# Nanobody substitutions against a Halomonas DUF3617 protein

The target, a DUF3617 family protein from an unclassified Halomonas, or possibly one domain of it: MSRLNSLALLALLMPCTLWAQDDFQSGLWRVDMTTFNLPRAEDDAPVSSATDTLCLTPEQAQSPQGVVQALWGQVSCNDVEIGYRDGGAKVSVACGEGDSAMRSVDTLTFDSPTAFISELKTDSHGYTAQTLSEYRWLASDC

The starting nanobody: QVQLVESGGGLVQAEGSLRLSCLVSGDASIAFEEGWYRQAPGKQREFVARIGFFGSAKYADSVRGRFTISKDNSKKTLYLQMGSLQPEDTAVYYCRLEFFLDYWGQGTQVTVSS

Structure prediction before any mutation:
């Protein structure tokens, strides 16, 4: 009887690492993207919307690093910086040279093996935009 | 300083094929959608095809089954393979990169003779 109570107490005291997403479902994912000019009000309409699909390989799906590679690995940009945090990542990139560079920060929130969110903020030529992307797993086969 | 340069247009007979290319110069490799639009004389510019950042393709009903959009990120090139061309496909074709800034090419003429 005391061992069941001790185990229940240990489970309640476990850190947020039980909530951190370390691996993902491989296969076909849907991406819904919505872009806003910044600054914006909460009820402003987006300036664009898009839908895409992403194929995560089993290798890519095993870690946050694999997911970041799938999202950013084919992008040919300078000054890529990646920071990993519990349940997320931040990717900073600059694409181009000097004053013409497009600078982006992607803030990733890993919700579950089958869902994550990206908030991309991009500065280019005096414009600032925000793209909110919802990633959701669809199927095991691409 | 993103520039889009279309090529591959020209005069072709009905039922013929053309392949359009759009070379992306500069550093815009994070565009969320890339696409083709066209404008015939006296008409509004219309959507033809688009491809998402990860490769999902969508087509206008008038070209579905005849046209294929693709891209090669290593060559920074967007393609439109056009088959079974008809006179009503005659237009200036424009490539577009879209996310929060719109970038358009200057266009390439496609003329389909009957």
């Amino acid at each position: 009887m005391s061992r069941l109570n001790s185990l229940a107490l240990l489970a309640l005291l476990m850190p947020c690492t039980l909530w951190a997403q370390d691996d993902f479902q491989s296969g076909l994912w849907r991406v819904d993207m919505t872009t806003f000019n910044l600054p914006r009000a909460e009820d402003d309409a987006p300036v664009s919307s898009a839908t895409d699909t992403l194929c995560l390989t089993p290798e890519q799906a095993q870690s946050p690093q694999g997911v970041v590679q799938a999202l950013w690995g084919q992008v040919s940009c300078n000054d890529v910086e990646i920071g990993y945090r519990d349940g997320g990542a931040k990717v900073s990139v600059a694409c181009g040279e000097g004053d013409s560079a497009m600078r982006s920060v992607d803030t990733l929130t890993f919700d579950s093996p089958t869902a994550f969110i990206s908030e991309l903020k991009t500065d280019s030529h005096g414009y600032t935009a925000q793209t909110l992307s919802e990633y959701r797993w669809l199927a095991s086969d691409c | 300083q993103v520039q889009l340069v279309e090529s591959g247009g020209g005069l072709v007979q009905a039922e013929g094929s053309l392949r359009l290319s759009c070379l992306v110069s500069g550093d815009a490799s994070i565009a969320f959608e890339e696409g083709w639009y066209r404008q015939a004389p006296g008409k509004q510019r219309e959507f033809v095809a688009r491809i998402g950042f990860f490769g999902s393709a969508k087509y206008a009903d008038s070209v579905r089954g005849r046209f294929t959009i693709s891209k090669d990120n290593s060559k920074k090139t967007l393609y439109l393979q056009m088959g079974s061309l008809q006179p009503e496909d005659t237009a200036v074709y424009y490539c577009r990169l879209e996310f929060f800034l719109d970038y358009w090419g200057q266009g390439t003429q496609v003329t389909v003779s009957s």

The site spans the target's strands, a helix around its W72 and nearby loops. Initially, the binder's CDR1 loop touches target W72, C95 and M102, CDR2 lies against target D52, and CDR3 reaches target T122 and Y127.

Every structure and binding outcome here is computed, not measured. Numbering is sequential, with no antibody scheme, and residues are the binder's unless marked as the target's. Each variant is built on and compared with the incumbent, the best design so far.

## The CDR1 and CDR2 surfaces

Q: Is the D27G, F54Y variant a gain or a loss for binding?

A: Seemingly a loss, as predicted. D27 hydrogen-bonds to the backbone of target G96, and F54 nestles among target V31, L54, L71 and Y135. The variant has no reliable pose. Removing D27's side chain or adding a hydroxyl to that greasy patch could be responsible.

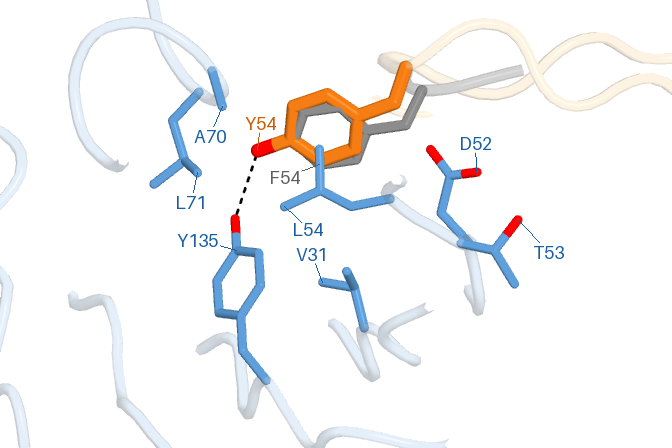
F54Y near target V31, L54, L71 and Y135, with the old side chain gray, the new one orange and target residues blue. Only one of the repeated predictions is pictured each time, with dashes for its possible hydrogen bonds; only those that persist from model to model count as bonds in the text.

Q: Verdict on S29F with F32L?

A: Predicted beneficial, giving a new incumbent. F29 finds no stable partner, and L32 only grazes target M33, T35 and T131, whereas F32 packed against target M33, L120 and T131. F99 gains target T122 while D27 loses target C95. These contacts do not readily explain the improvement.

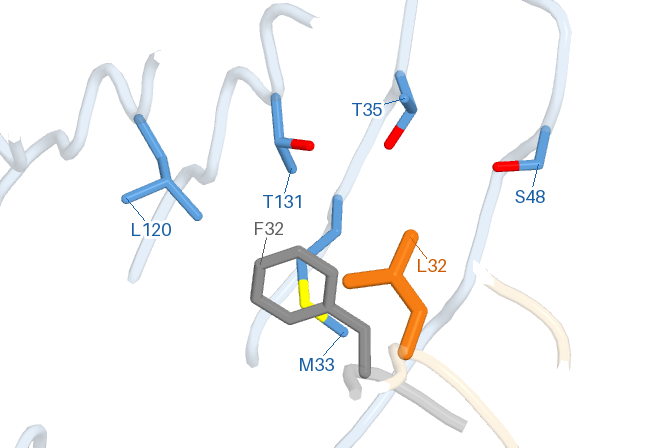
F32L near target M33, L120 and T131.

Q: Good or bad for binding: L32F, F99I and L101G?

A: Neither, in the prediction, so the incumbent stays. F32 recovers its old packing, but I99 gives up target M102 and T122. Position 101 has no lasting contact either way. The gains and losses may cancel.

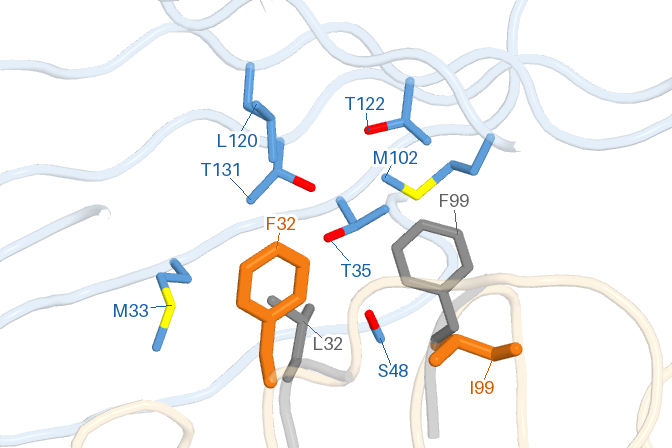
L32F and F99I near target M33, M102, L120, T122 and T131.

## The strand at target D52 and the CDR3 edge

Q: Would you call S56G with L101G a gain or a loss?

A: A predicted loss. S56 packs against target D52 and bonds to it through the backbone, while G56 merely brushes it. G101 remains out of steady contact, and F99 loses target T122. Looser contact at both places may outweigh E98's new hydrogen bond to target S48.

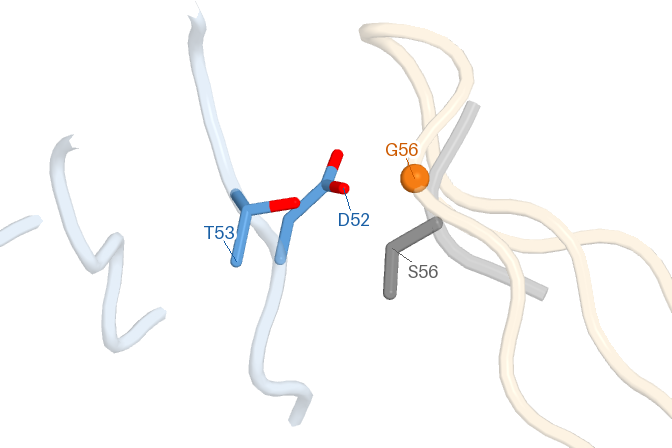
S56G beside target D52 and T53.

Q: Verdict on G52P, F53G and S56G?

A: Strongly detrimental in the model, with no dependable pose. In the incumbent, G52 skims target D52, while F53 and S56 make backbone hydrogen bonds to it. A rigid proline and two new flexible glycines could distort this loop, and F53's contact with target V75 loses its ring.

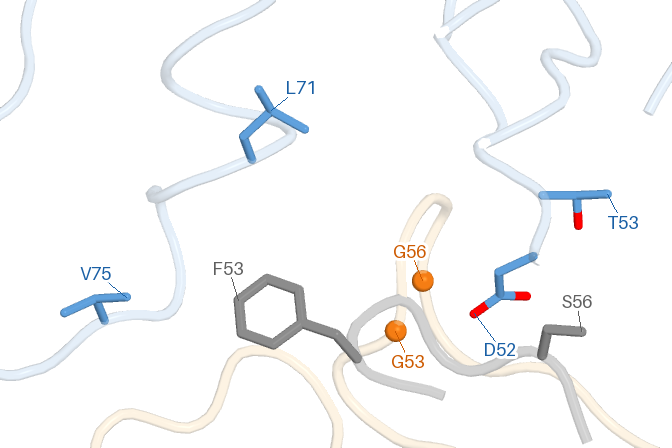
F53G and S56G near target D52, T53 and V75.

Q: Good or bad for binding: S56G with F100P?

A: Very bad, as computed. F100 rests on target S124, Y127 and A129, and S56 holds target D52. Altering both loops together leaves no trustworthy pose, so neither substitution can be singled out.

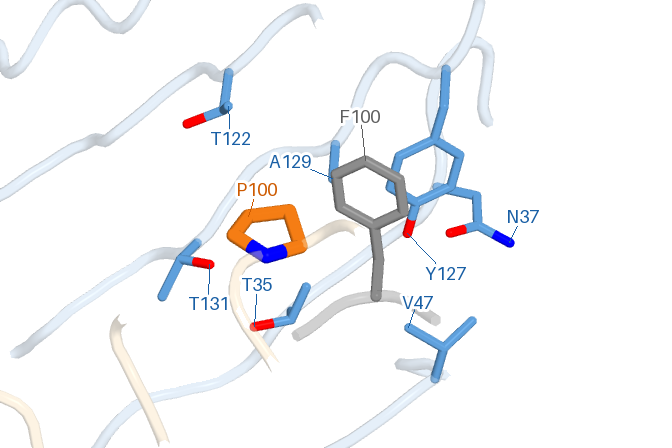
F100P near target T122, Y127 and A129.

Q: Do K58E, E98L and L101G amount to a gain or a loss?

A: A predicted gain, and all three are kept. L98 packs against target S48, which E98 only grazed, perhaps because leucine sits there without burying a charge. Neither E58 nor G101 makes steady contact. A28 also gains a backbone hydrogen bond with target S100, so credit is hard to assign.

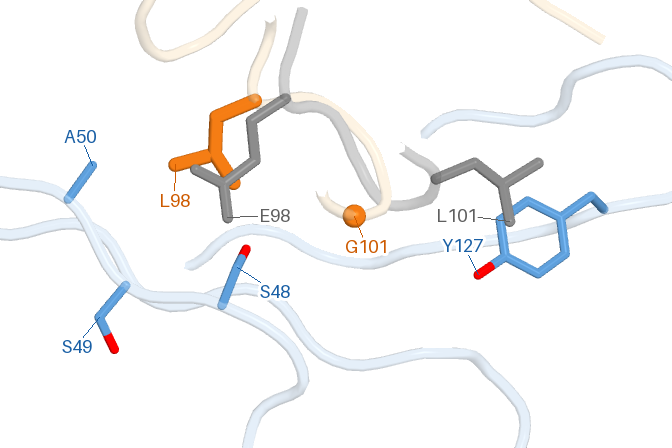
E98L and L101G near target S48 and Y127.

Q: Verdict on F53R, S56G, F99D and F100P?

A: Beneficial in the model, and this becomes the incumbent. The pose shifts. R53 keeps the backbone bond to target D52 and trades target V75 for target W72 and a hydrogen bond to target L71's backbone. G56 bonds to target D52 through its backbone. D99 only skims target S124, but P100 extends its position's packing from target T122 and A129 to target S124 and Y127 too. F29 now settles against target V93, C95 and M102.

S56G and F100P fared very badly as a pair earlier, so their effect appears to depend on the surrounding residues.

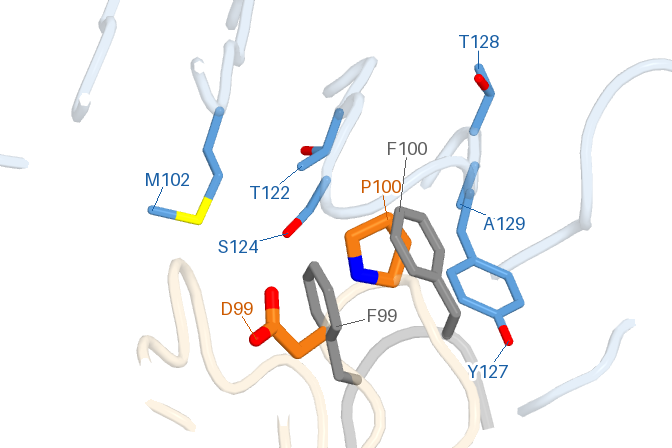
F100P and F99D near target T122, S124, Y127 and A129.

## The patch around target M102 and its flanks

Q: Good or bad for binding: F29I with D99Q?

A: Predicted to be very bad. I29 retains target V93, C95, M102 and R103 but loses F29's reach to target S104, T122 and S124. Q99 picks up target M102, while E58 stops packing against target T51. The broad patch probably suits a flat ring better than a smaller branched chain, though D99Q may contribute.

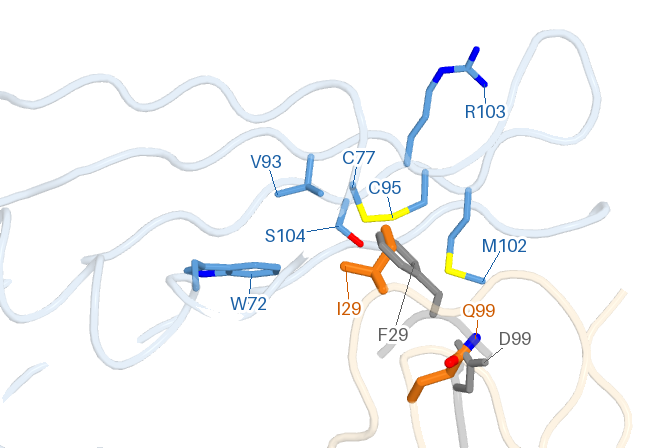
F29I and D99Q near target V93, C95, M102 and S104.

Q: Is the G56S, E58Y, P100F variant a gain or a loss?

A: Seemingly a loss, going by the model. The pose moves, and S56 bonds to target T53 instead of target D52. Y58 forfeits E58's hydrogen bonds to target T51, which the incumbent's pose allows. F100 swaps target S124 for target M102, and F29 loses target R103 and T122. Weaker polar anchoring along the strand is one plausible cause.

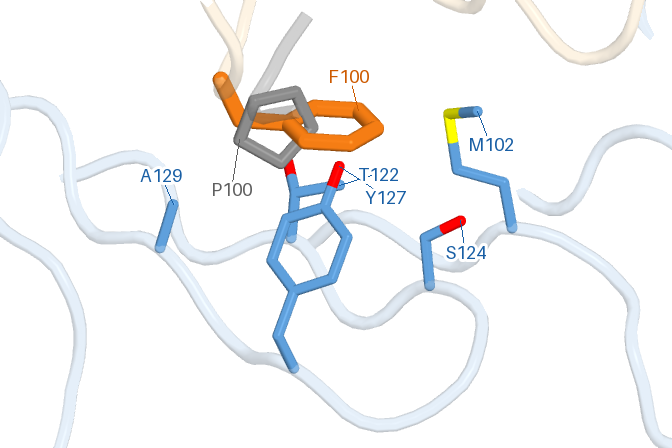
P100F near target M102, T122, Y127 and A129.

Q: Verdict on D27N with G52S?

A: Highly detrimental as predicted, with no reliable pose. D27 only grazes target M102 and H125, and G52 target D52, so contacts explain little. Both variants replacing G52 lose their pose, hinting that the loop needs glycine's small size or backbone freedom, but neither isolates it.

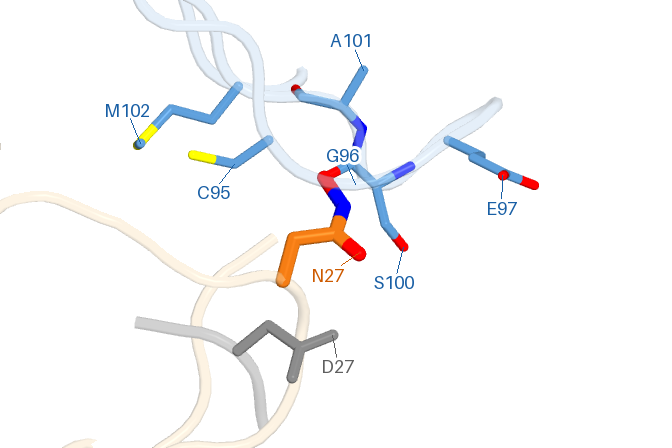
D27N near target C95, G96 and M102.

## The strands around target T35 and V47

Q: Good or bad for binding: L98V with Y103W?

A: Very bad, by prediction. L98 packs against target T35 and V47, whereas the shorter V98 only brushes target S48. W103 largely loses Y103's contact with target Y127. Valine may lack the reach, and tryptophan may fit this edge poorly.

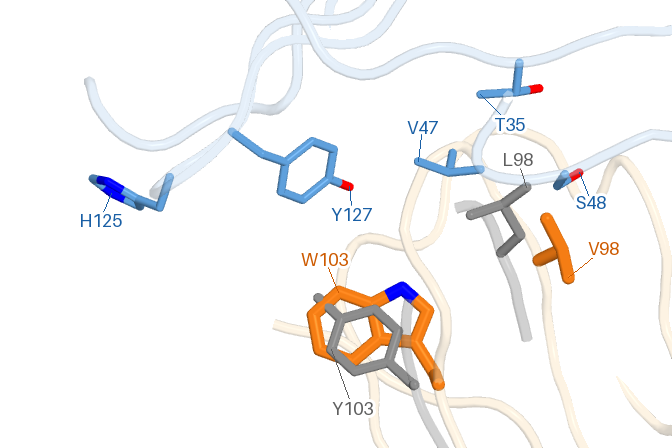
L98V and Y103W near target T35, V47 and Y127.

Q: Gain or loss for L32D, F54Y and G55L?

A: A computed loss, in a different pose. D32 drops L32's light contact with a largely nonpolar patch. Y54 leaves target L54, L71 and Y135 for target M102 and T122, while L55 moves to target M33, T35 and A50. Both positions lose their backbone bonds to target D52, suggesting that added bulk or polarity unseats CDR2.

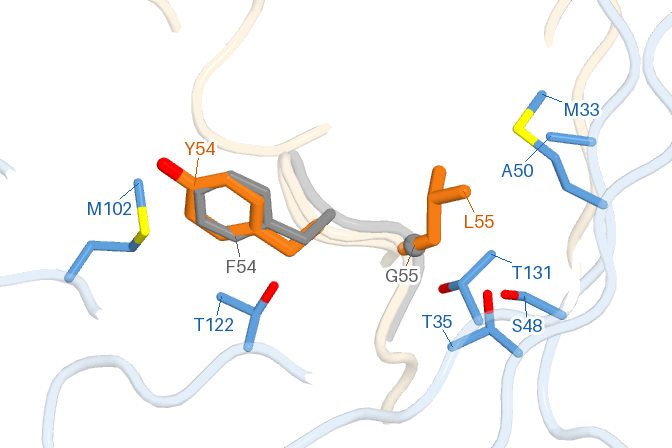
F54Y and G55L near target M33, T35, A50, M102 and T122, with the old binder laid onto the new pose.

## CDR1 and the helix at target W72

Q: Verdict on A28P with E34M?

A: Predicted beneficial, and both carry forward. Neither position touches the target steadily, before or after. Elsewhere, F29 gains target W72, L32 target T131 and D102 target V47, although F29 and P100 shed other contacts. The effect is probably indirect: proline may stiffen CDR1, and methionine may improve the binder's own packing.

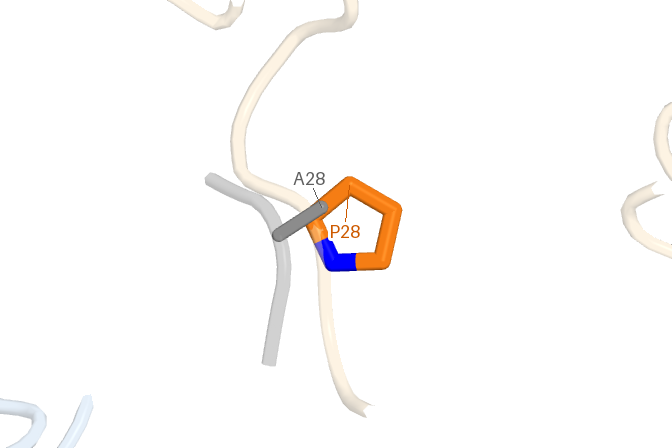
A28P, with no target residue close enough to be drawn.

Q: Good or bad for binding: I30F, R50K and G101V?

A: Very bad in the model. F30 adds target M102 and L120 to I30's contact with target W72. K50 bonds to target T51 instead of packing against target A50, and V101 presses on target Y127. The pose shifts, however, and F29 loses target W72, C77 and V93. A second ring may crowd out the first.

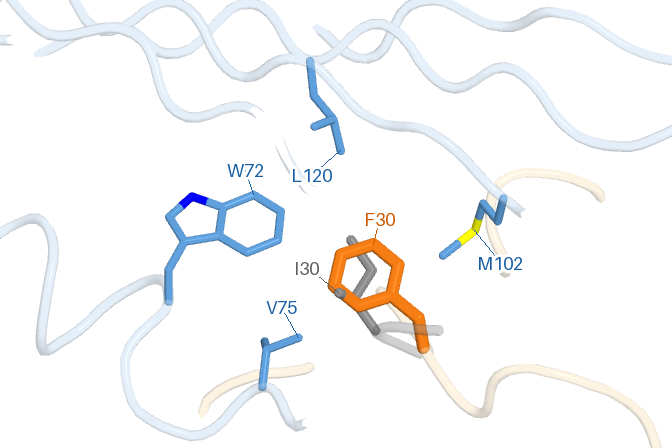
I30F near target W72, M102 and L120.

## What the target wants

The best design overall is the A28P, E34M variant, predicted to bind far better than the start through a confidently modelled interface: QVQLVESGGGLVQAEGSLRLSCLVSGDPFIALEMGWYRQAPGKQREFVARIGRFGGAEYADSVRGRFTISKDNSKKTLYLQMGSLQPEDTAVYYCRLLDPGDYWGQGTQVTVSS

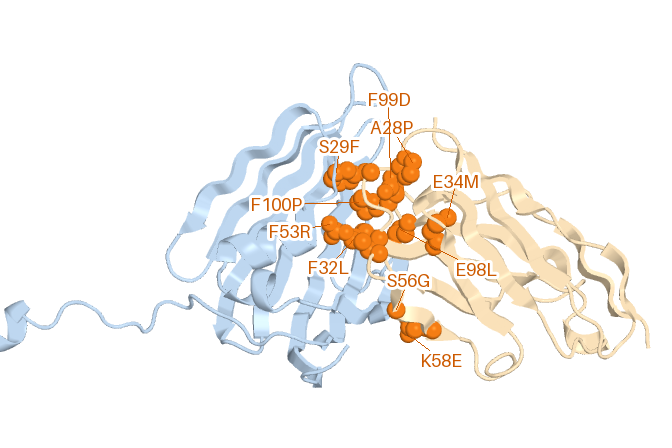
The final complex, with the target pale blue, the binder pale orange and side chains that differ from the start as orange spheres.

The predictions favor two aromatic anchors: F29 against target W72, C77, V93, C95, M102 and S104, and F54 against target L54, L71 and Y135. They favor a CDR2 whose backbone, from R53 through G56, hydrogen-bonds to target D52, with glycine at 52, 55 and 56. Polar side chains support it, with R53 reaching target L71's backbone, E58 target T51 and E33 target S48.

Moderate-sized nonpolar residues complete the fit: I30 on target W72, L32 on target T131, L98 on target T35 and, in this pose, P100 on target T122 and A129.

The predictions discourage shrinking 29 or 98, enlarging 30, 52 or 55, and placing a hydroxyl at 54 or a charge at 32. Every variant combines substitutions, so these preferences are inferences that may change with the pose.